The target is a bacterial protein of the pyridoxamine 5'-phosphate oxidase family. Its binding site spans several β-strands and their neighboring loops, where nonpolar side chains mingle with polar groups and exposed backbone. All structures and binding effects described here come from computation, and none has been tested by experiment.

Target sequence: MITEALQPCLQGIVPSIMVTCSRGGVPNATVVSQVYEVDSTHVAISNQFFGKTHKNSVENPNALLQVLNPENLEPWILEIYYQRTETEGELFEAMEMQLEAIASMSGMSDVFKLKAADIFEIRSVRKLTEAKEQ

Starting binder sequence: GKEEILRMLREAMRNYVSELKELHVSMLRPSDVAKAEQRAKDAHERVYDLPLKAGGKGLIDAIYSVQ

Predicted starting complex, target first:
Amino acid sequence: MITEALQPCLQGIVPSIMVTCSRGGVPNATVVSQVYEVDSTHVAISNQFFGKTHKNSVENPNALLQVLNPENLEPWILEIYYQRTETEGELFEAMEMQLEAIASMSGMSDVFKLKAADIFEIRSVRKLTEAKEQ
Amino acid sequence: GKEEILRMLREAMRNYVSELKELHVSMLRPSDVAKAEQRAKDAHERVYDLPLKAGGKGLIDAIYSVQ
């Protein structure tokens, strides 16, 4: 479900926003600098801290991801579902390379270390509903 | 000035993030998702109206400020 229209949103030019919930439904929002295309139906999120976002994802696999098209500032909503975590392998190494490139673009090269990749299945992709014509 | 615009952008971004949380909660249980989507869209538009005055770096700063 990752189309050519969505590709600009996944280049790390503008950070994305990810929302997860605990088992009890308490929402948490965090900023993610990397949303990596694994294939047309999966994305990987860098997991640098094993914090609340990861804990929530394990307890409640449903998450929301807001990505922004940097060319027109159009927001896209992805409904995603946690599958697994990886700490090594070809995907992990590819994510490390992209994360370094993203950090280089933002001038924050010494801050981002990839500790784990959290893999999510994409359940839906849509633009936010427009209240009025632009 | 610029500092006032940046302050307004950070506040608008915090409000948008709050609406995204509510949107996700609405998707997880019986509720009016269309209304939650509209609220999130409106909050996004309030952020969007400010970036040209604050510049692209201001937008990125505001996003990271919600952590």
């Amino acid at each position: 479900m990752i189309t050519e229209a969505l590709q600009p949103c996944l280049q790390g030019i503008v950070p994305s926003i990810m929302v997860t919930c605990s088992r009890g439904g308490v929402p948490n929002a965090t900023v993610v600098s990397q949303v990596y295309e694994v294939d047309s139906t999966h994305v990987a999120i860098s997991n640098q801290f094993f914090g609340k976002t990861h804990k929530n994802s394990v307890e409640n696999p449903n998450a929301l991801l807001q990505v922004l098209n940097p060319e027109n500032l159009e927001p896209w909503i992805l409904e995603i579902y946690y599958q697994r975590t990886e700490t090594e392998g070809e995907l992990f190494e590819a994510m490390e390379m992209q994360l370094e490139a993203i950090a280089s673009m933002s001038g924050m090269s010494d801050v981002f270390k990839l500790k784990a990749a959290d893999i999510f299945e994409i359940r839906s992709v849509r633009k936010l509903t427009e209240a009025k014509e632009q | 000035g610029k500092e006032e615009i940046l302050r307004m952008l950070r506040e608008a971004m915090r409000n948008y993030v709050s609406e995204l949380k509510e949107l996700h909660v609405s998707m997880l249980r019986p509720s009016d998702v269309a209304k939650a989507e509209q609220r999130a869209k409106d909050a996004h538009e309030r952020v969007y109206d400010l970036p040209l005055k604050a510049g692209g770096k201001g937008l990125i700063d505001a996003i990271y400020s919600v952590q």

The binder is a 67-residue miniprotein of three helices. The first lies across the strands, with its Tyr16 hydrogen-bonded to target Gln66. The second meets target Leu73, Pro75 and Leu128, and the third covers target Pro15 and Val31. Each mutant is made from the current lead, initially this design, and judged against it.

Tyrosine in place of His44, on the binder's second helix, is predicted to be strongly beneficial. Both residues rest on target Pro75 and hydrogen-bond to the backbone of Leu73, but tyrosine also reaches Leu68. Its larger, less polar ring probably covers this nonpolar patch better without sacrificing the bond. Binder Glu37 and Lys41 also gain contact with target Leu128. This mutant becomes the current lead.

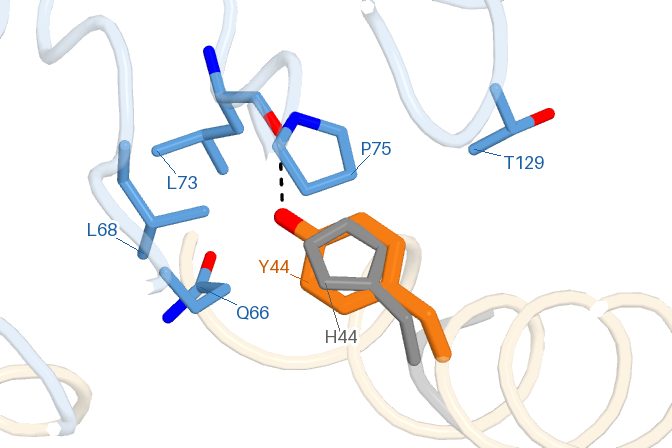
Tyrosine (orange, new) in place of His44 (gray, old), with target Gln66, Leu68, Leu73 and Pro75 in blue. Here and below, any dashes link polar atoms that lie close in one sampled model; the text follows the consensus of the predictions, so the two can differ.

A mutant with phenylalanine in place of His24, arginine in place of Met27, alanine in place of Pro51 and leucine in place of Gly56 is computed to be favorable. Phe24 loses histidine's hydrogen bond to the backbone of target Asn62, but keeps its neighbors, including Val19 and Leu64, and adds Cys21. Arg27 leaves target Leu64 and forms a salt bridge with Glu79, although near the positive Arg126. Ala51 and Leu56 only graze the target. The gain cannot be assigned to one mutation, and all four pass into the current lead.

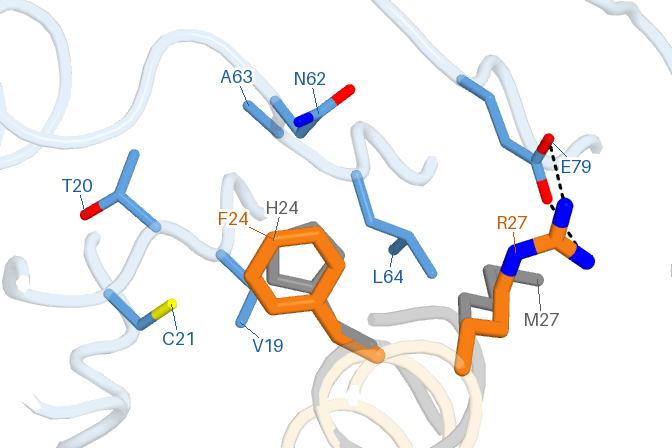
Phenylalanine in place of His24 and arginine in place of Met27, with target Val19, Cys21, Asn62, Leu64 and Glu79.

Combining isoleucine in place of Lys21, methionine in place of Tyr44, glutamate in place of Asp49 and tryptophan in place of Ile60 is predicted to be strongly deleterious. Met44 retains target Pro75 but loses Leu68 and the bond to Leu73, a plausible source of the penalty. Ile21 also loses target Asn28, and Trp60 trades target Val14 for Ser106, Met108 and a backbone bond to Ile13, so the cause is not isolated.

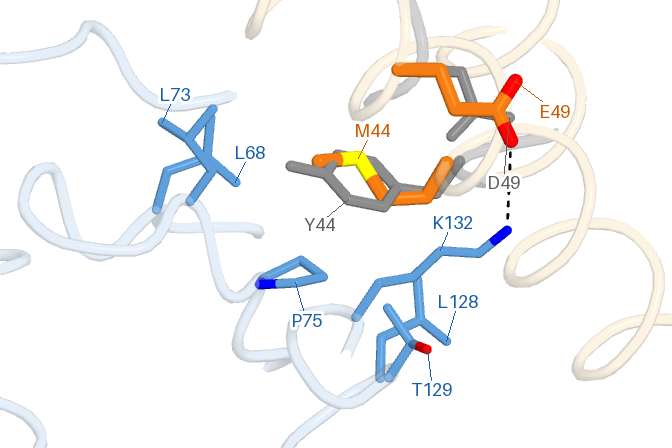
Methionine in place of Tyr44 and glutamate in place of Asp49, with target Leu68, Leu73, Pro75 and Lys132.

Phenylalanine in place of Leu52 is predicted to be neutral. This second-helix leucine only brushes target Leu73 and the ring finds no lasting partner, suggesting a peripheral position.

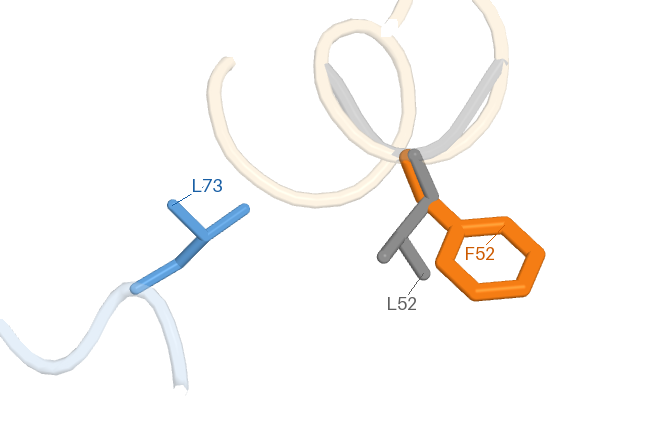
Phenylalanine in place of Leu52, with target Leu73.

With leucine in place of Arg27, asparagine in place of Leu28, isoleucine in place of Leu50 and phenylalanine in place of Ile63, the computed effect is neutral. The salt bridge to target Glu79 disappears, while Phe63, on the third helix, exchanges target Val31 for Val14, Ile17 and Leu68. These changes may offset each other, or each may matter little.

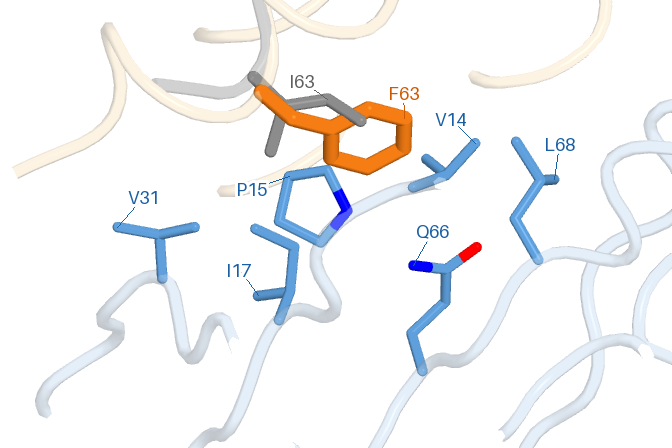
Phenylalanine in place of Ile63, with target Val14, Pro15, Ile17, Val31 and Leu68.

Alanine in place of Val25, asparagine in place of Leu28, glutamate in place of Lys41 and glycine in place of Leu56 are together predicted to be neutral. Ala25 no longer reaches target Pro27, positions 28 and 56 lose faint contacts, and Glu41 still lies against target Leu128 despite its reversed charge. None of the replaced side chains appears essential.

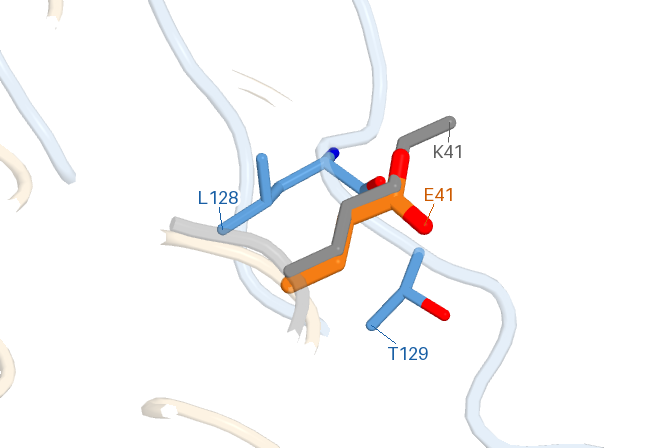
Glutamate in place of Lys41, with target Leu128 and Thr129.

Lysine in place of Leu28 leaves predicted binding essentially unchanged. On the first helix, leucine skims target Cys21 and Asn60, and lysine skims Gly25. A position so lightly engaged can probably leave a charge in water.

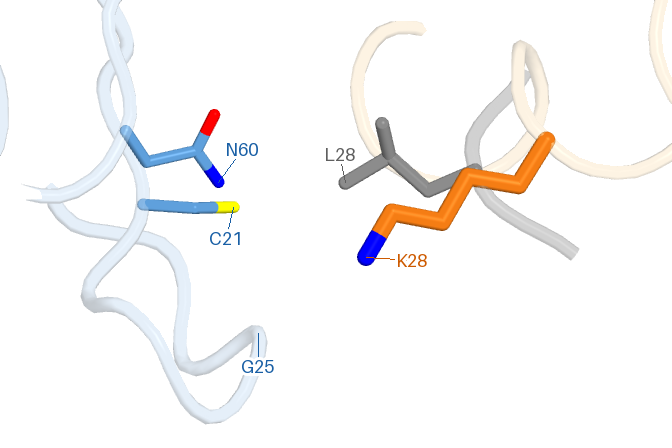
Lysine in place of Leu28, with target Cys21, Gly25 and Asn60.

A mutant carrying tryptophan in place of Met13, methionine in place of Tyr16, tyrosine in place of Lys41 and glutamate in place of Leu56 is computed to be highly unfavorable. Met16 lacks tyrosine's hydrogen bond to target Gln66 and its contact with Leu128. The binder shifts, and its Tyr44 parts from target Leu68. New contacts from Trp13 and Tyr41 apparently fail to compensate, though any of the four mutations could contribute.

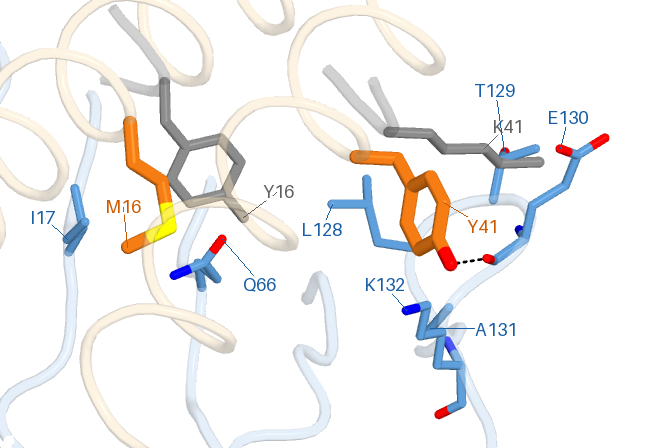
Methionine in place of Tyr16 and tyrosine in place of Lys41, with target Ile17, Gln66, Leu128, Thr129 and Glu130.

For glutamine in place of Phe24, the prediction is neutral. Glutamine covers less of the target's strands, keeping Val19, Ala63 and Leu64, but hydrogen-bonds to the backbone of Asn62. A polar bond seems able to stand in for some of the ring's packing.

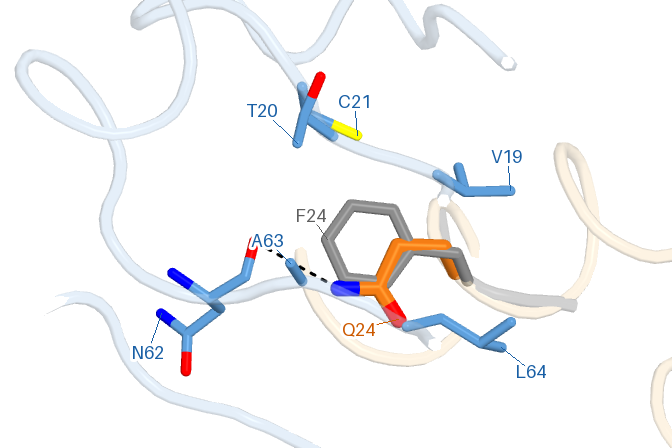
Glutamine in place of Phe24, with target Val19, Asn62, Ala63 and Leu64.

Leucine in place of Arg27, on its own, is computed to be neutral. Leucine still touches target Glu79, but both the salt bridge and the close approach to the like-charged Arg126 are gone. Attraction and repulsion may roughly cancel for arginine here.

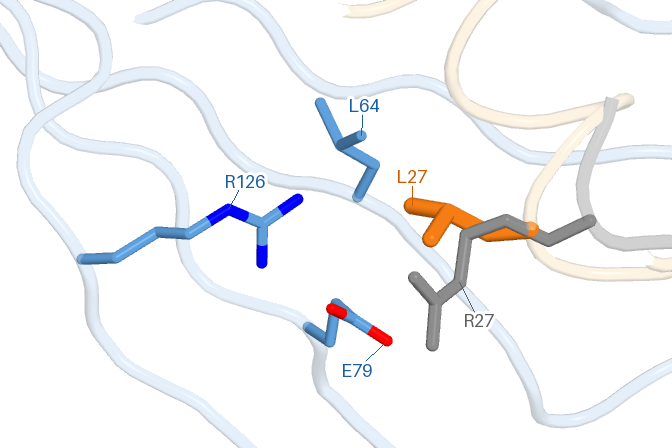
Leucine in place of Arg27, with target Leu64, Glu79 and Arg126.

Glutamate in place of Lys21, leucine in place of Phe24, glutamate in place of Lys41 and tryptophan in place of Tyr44 have a neutral predicted effect overall. Glu21 gains a hydrogen bond to the backbone of target Ala29, and Leu24 preserves most of phenylalanine's contacts. Trp44 loses the bond to target Leu73 but spans Leu68, Pro75 and Leu128, suggesting that another large aromatic ring can serve in this setting.

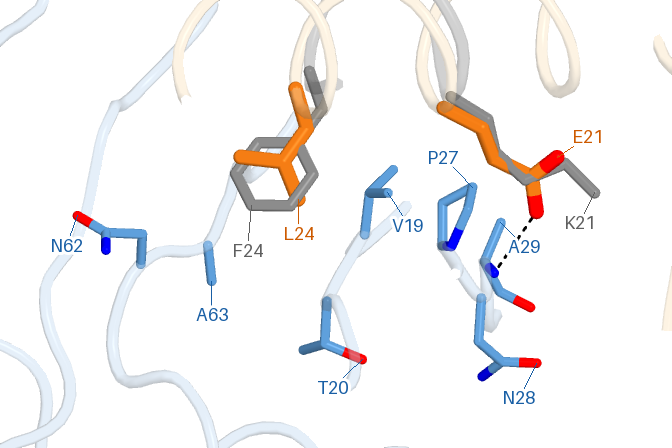
Leucine in place of Phe24 and glutamate in place of Lys21, with target Val19, Pro27, Ala29 and Asn62.

When glutamate in place of Lys21 and leucine in place of Phe24 accompany leucine in place of Arg27 and aspartate in place of Gly55, the prediction is again neutral. Glu21 bonds to the backbone of target Ala29, the salt bridge to target Glu79 is lost, and Asp55, in a binder loop, stays clear of the interface. The positive charges at binder positions 21 and 27 thus seem dispensable.

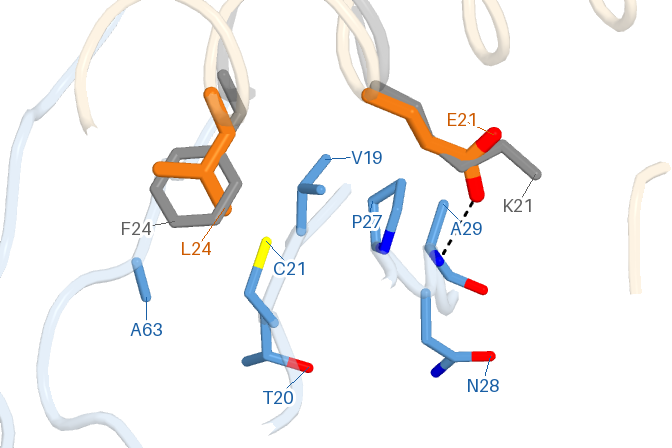
Leucine in place of Phe24 and glutamate in place of Lys21, with target Val19, Cys21, Pro27 and Ala29.

Tryptophan in place of Leu20 is predicted to be deleterious. This first-helix leucine sits against target Ile17 and Gln66. Tryptophan leaves Ile17 and spreads onto target Val19, Leu64, Leu65 and Ile77, while binder Lys21 loses its contact with Val19. The bulky ring probably disturbs a close fit, even though it touches more of the target.

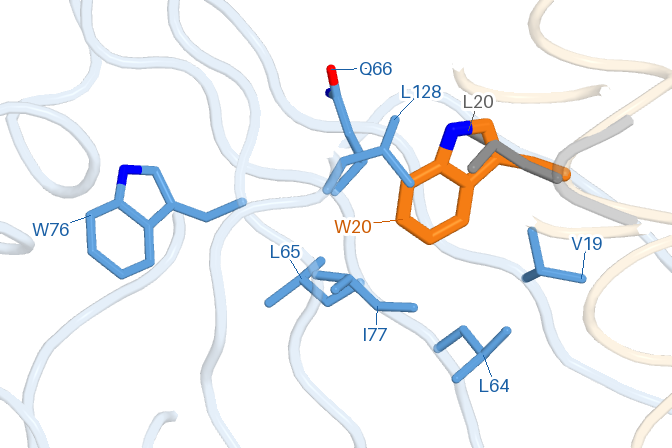
Tryptophan in place of Leu20, with target Val19, Leu64, Gln66 and Ile77.

The combination of tyrosine in place of Lys21, tryptophan in place of Phe24, histidine in place of Arg27 and tryptophan in place of Tyr44 is computed to be unfavorable. Tyr21 retains only target Pro27, His27 forms no salt bridge, and Trp44 lacks the backbone bond to target Leu73. Trp24 extends onto target Pro27 too, so crowding between the new rings at 21 and 24 is one possible cause.

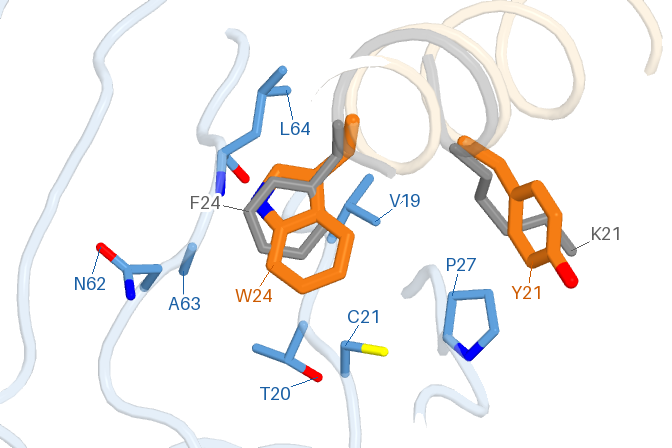
Tryptophan in place of Phe24 and tyrosine in place of Lys21, with target Val19, Pro27, Asn62 and Leu64.

Serine in place of Tyr16, histidine in place of Phe24, isoleucine in place of Val25 and methionine in place of Ala40 are jointly predicted to be strongly deleterious. The mutant cannot be placed reliably on the target, so its contacts are unknown. Serine is probably too short to reproduce tyrosine's contacts with target Gln66 and Leu128, but the other mutations may share responsibility.

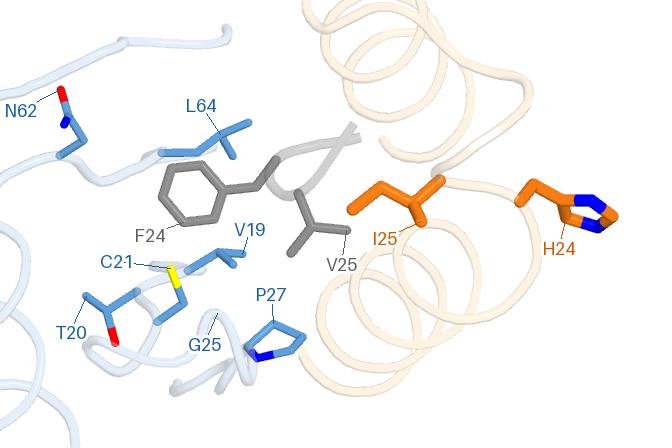
Histidine in place of Phe24 and isoleucine in place of Val25, overlaid on the current lead's pose with target Val19, Pro27, Asn62 and Leu64.

Aspartate in place of Tyr16 is computed to be highly unfavorable. No dependable bound arrangement emerges, and here a single mutation is responsible. The likely reason is that a short, charged side chain can neither cover target Leu128 nor meet Gln66 as tyrosine does. This fits the large penalties of the mutants containing Met16 or Ser16.

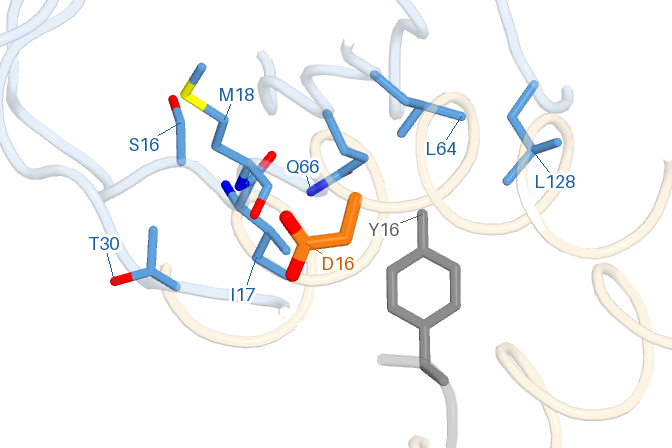
Aspartate in place of Tyr16, overlaid on the current lead's pose with target Ile17, Gln66 and Leu128.

With leucine in place of Lys21, tyrosine in place of Leu23, valine in place of Tyr44 and aspartate in place of Tyr48, the predicted effect is strongly deleterious. The modeled complex is too uncertain to reveal new contacts. In the current lead, Tyr44 and Tyr48 together cover target Leu68, Leu73 and Pro75, so removing both rings plausibly exposes that patch. Added bulk at position 23, beside target Leu64, may also count.

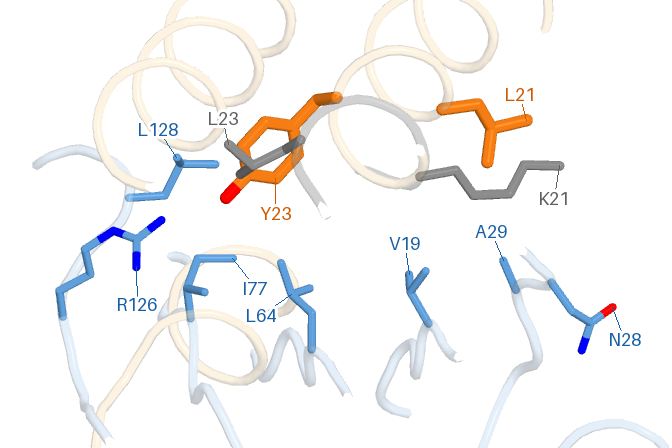
Leucine in place of Lys21 and tyrosine in place of Leu23, overlaid on the current lead's pose with target Val19, Ala29, Leu64 and Ile77.

A mutant with valine in place of Met13, asparagine in place of Lys21, histidine in place of Arg27 and glutamine in place of Tyr48 is predicted to be neutral. Asn21 keeps only target Pro27, and His27 gives up the salt bridge. Gln48 maintains contact with target Leu73 and Lys132 and adds a bond to the Leu73 backbone, so a ring seems unnecessary at this position.

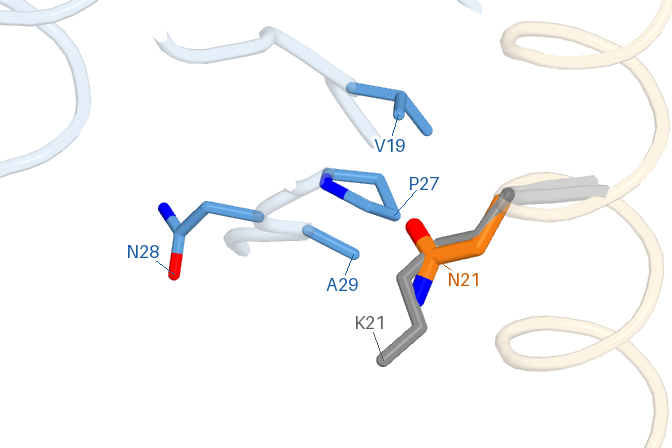
Asparagine in place of Lys21, with target Val19, Pro27, Asn28 and Ala29.

Arginine in place of Lys21, leucine in place of Phe24, methionine in place of Arg27 and phenylalanine in place of Tyr48 make no appreciable difference to computed binding. Arg21 keeps all of lysine's partners, Leu24 keeps most of phenylalanine's, Met27 lies against target Leu64 and Glu79, and Phe48 stays on target Leu73. Much the same surface remains covered, which probably explains the tolerance.

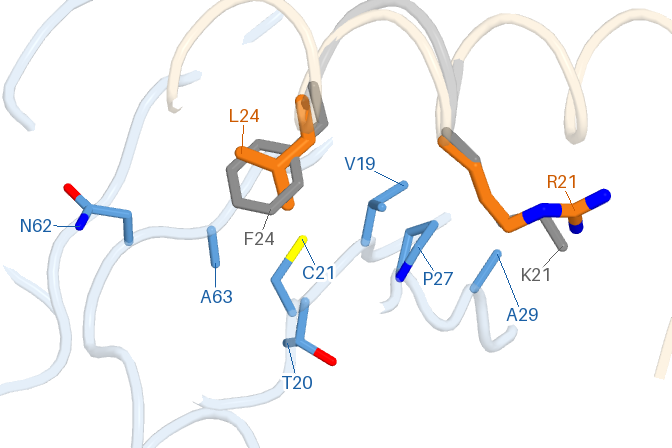
Leucine in place of Phe24 and arginine in place of Lys21, with target Val19, Cys21, Pro27 and Ala29.

The best design overall is therefore the current lead, with tyrosine in place of His44, phenylalanine in place of His24, arginine in place of Met27, alanine in place of Pro51 and leucine in place of Gly56. It is computed to be far more favorable than the starting design, and its interface is modeled with confidence.

Final binder sequence: GKEEILRMLREAMRNYVSELKELFVSRLRPSDVAKAEQRAKDAYERVYDLALKAGLKGLIDAIYSVQ

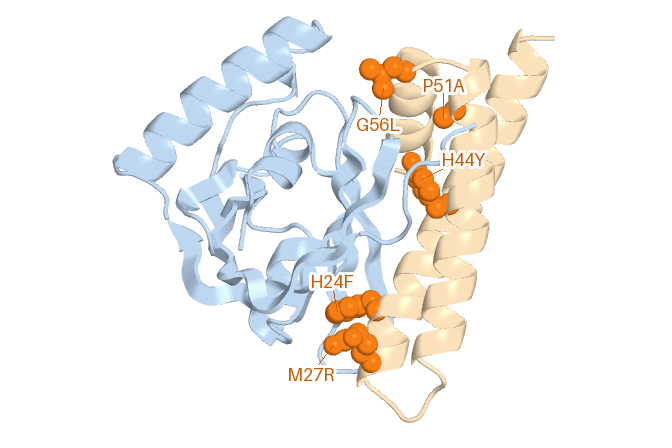
The whole final complex, with the target pale blue, the binder pale orange and side chains that differ from the start as orange spheres.

The predictions favor a binder anchored by two tyrosines. Tyr16 hydrogen-bonds to target Gln66 and rests on Leu128, while Tyr44 covers target Leu68 and Pro75 and bonds to the Leu73 backbone. Tryptophan at 44 is tolerated in one combination but belongs to an unfavorable one as well. Along the first helix, leucine is preferred to tryptophan at 20, and position 24 accepts phenylalanine, leucine or glutamine against target Val19 and Leu64. Largely nonpolar side chains at binder positions 60, 63 and 64 complete the interface around target Pro15, although their individual importance is untested.

Binder positions 21, 27, 28, 41 and 48 accept varied chemistry, and the salt bridge to target Glu79 offers no clear predicted advantage. The changes the predictions disfavor are replacing Tyr16 and putting tryptophan at 20, and, on the weaker evidence of combined mutations, removing the aromatic ring at 44 or crowding large rings into 21 and 24 together.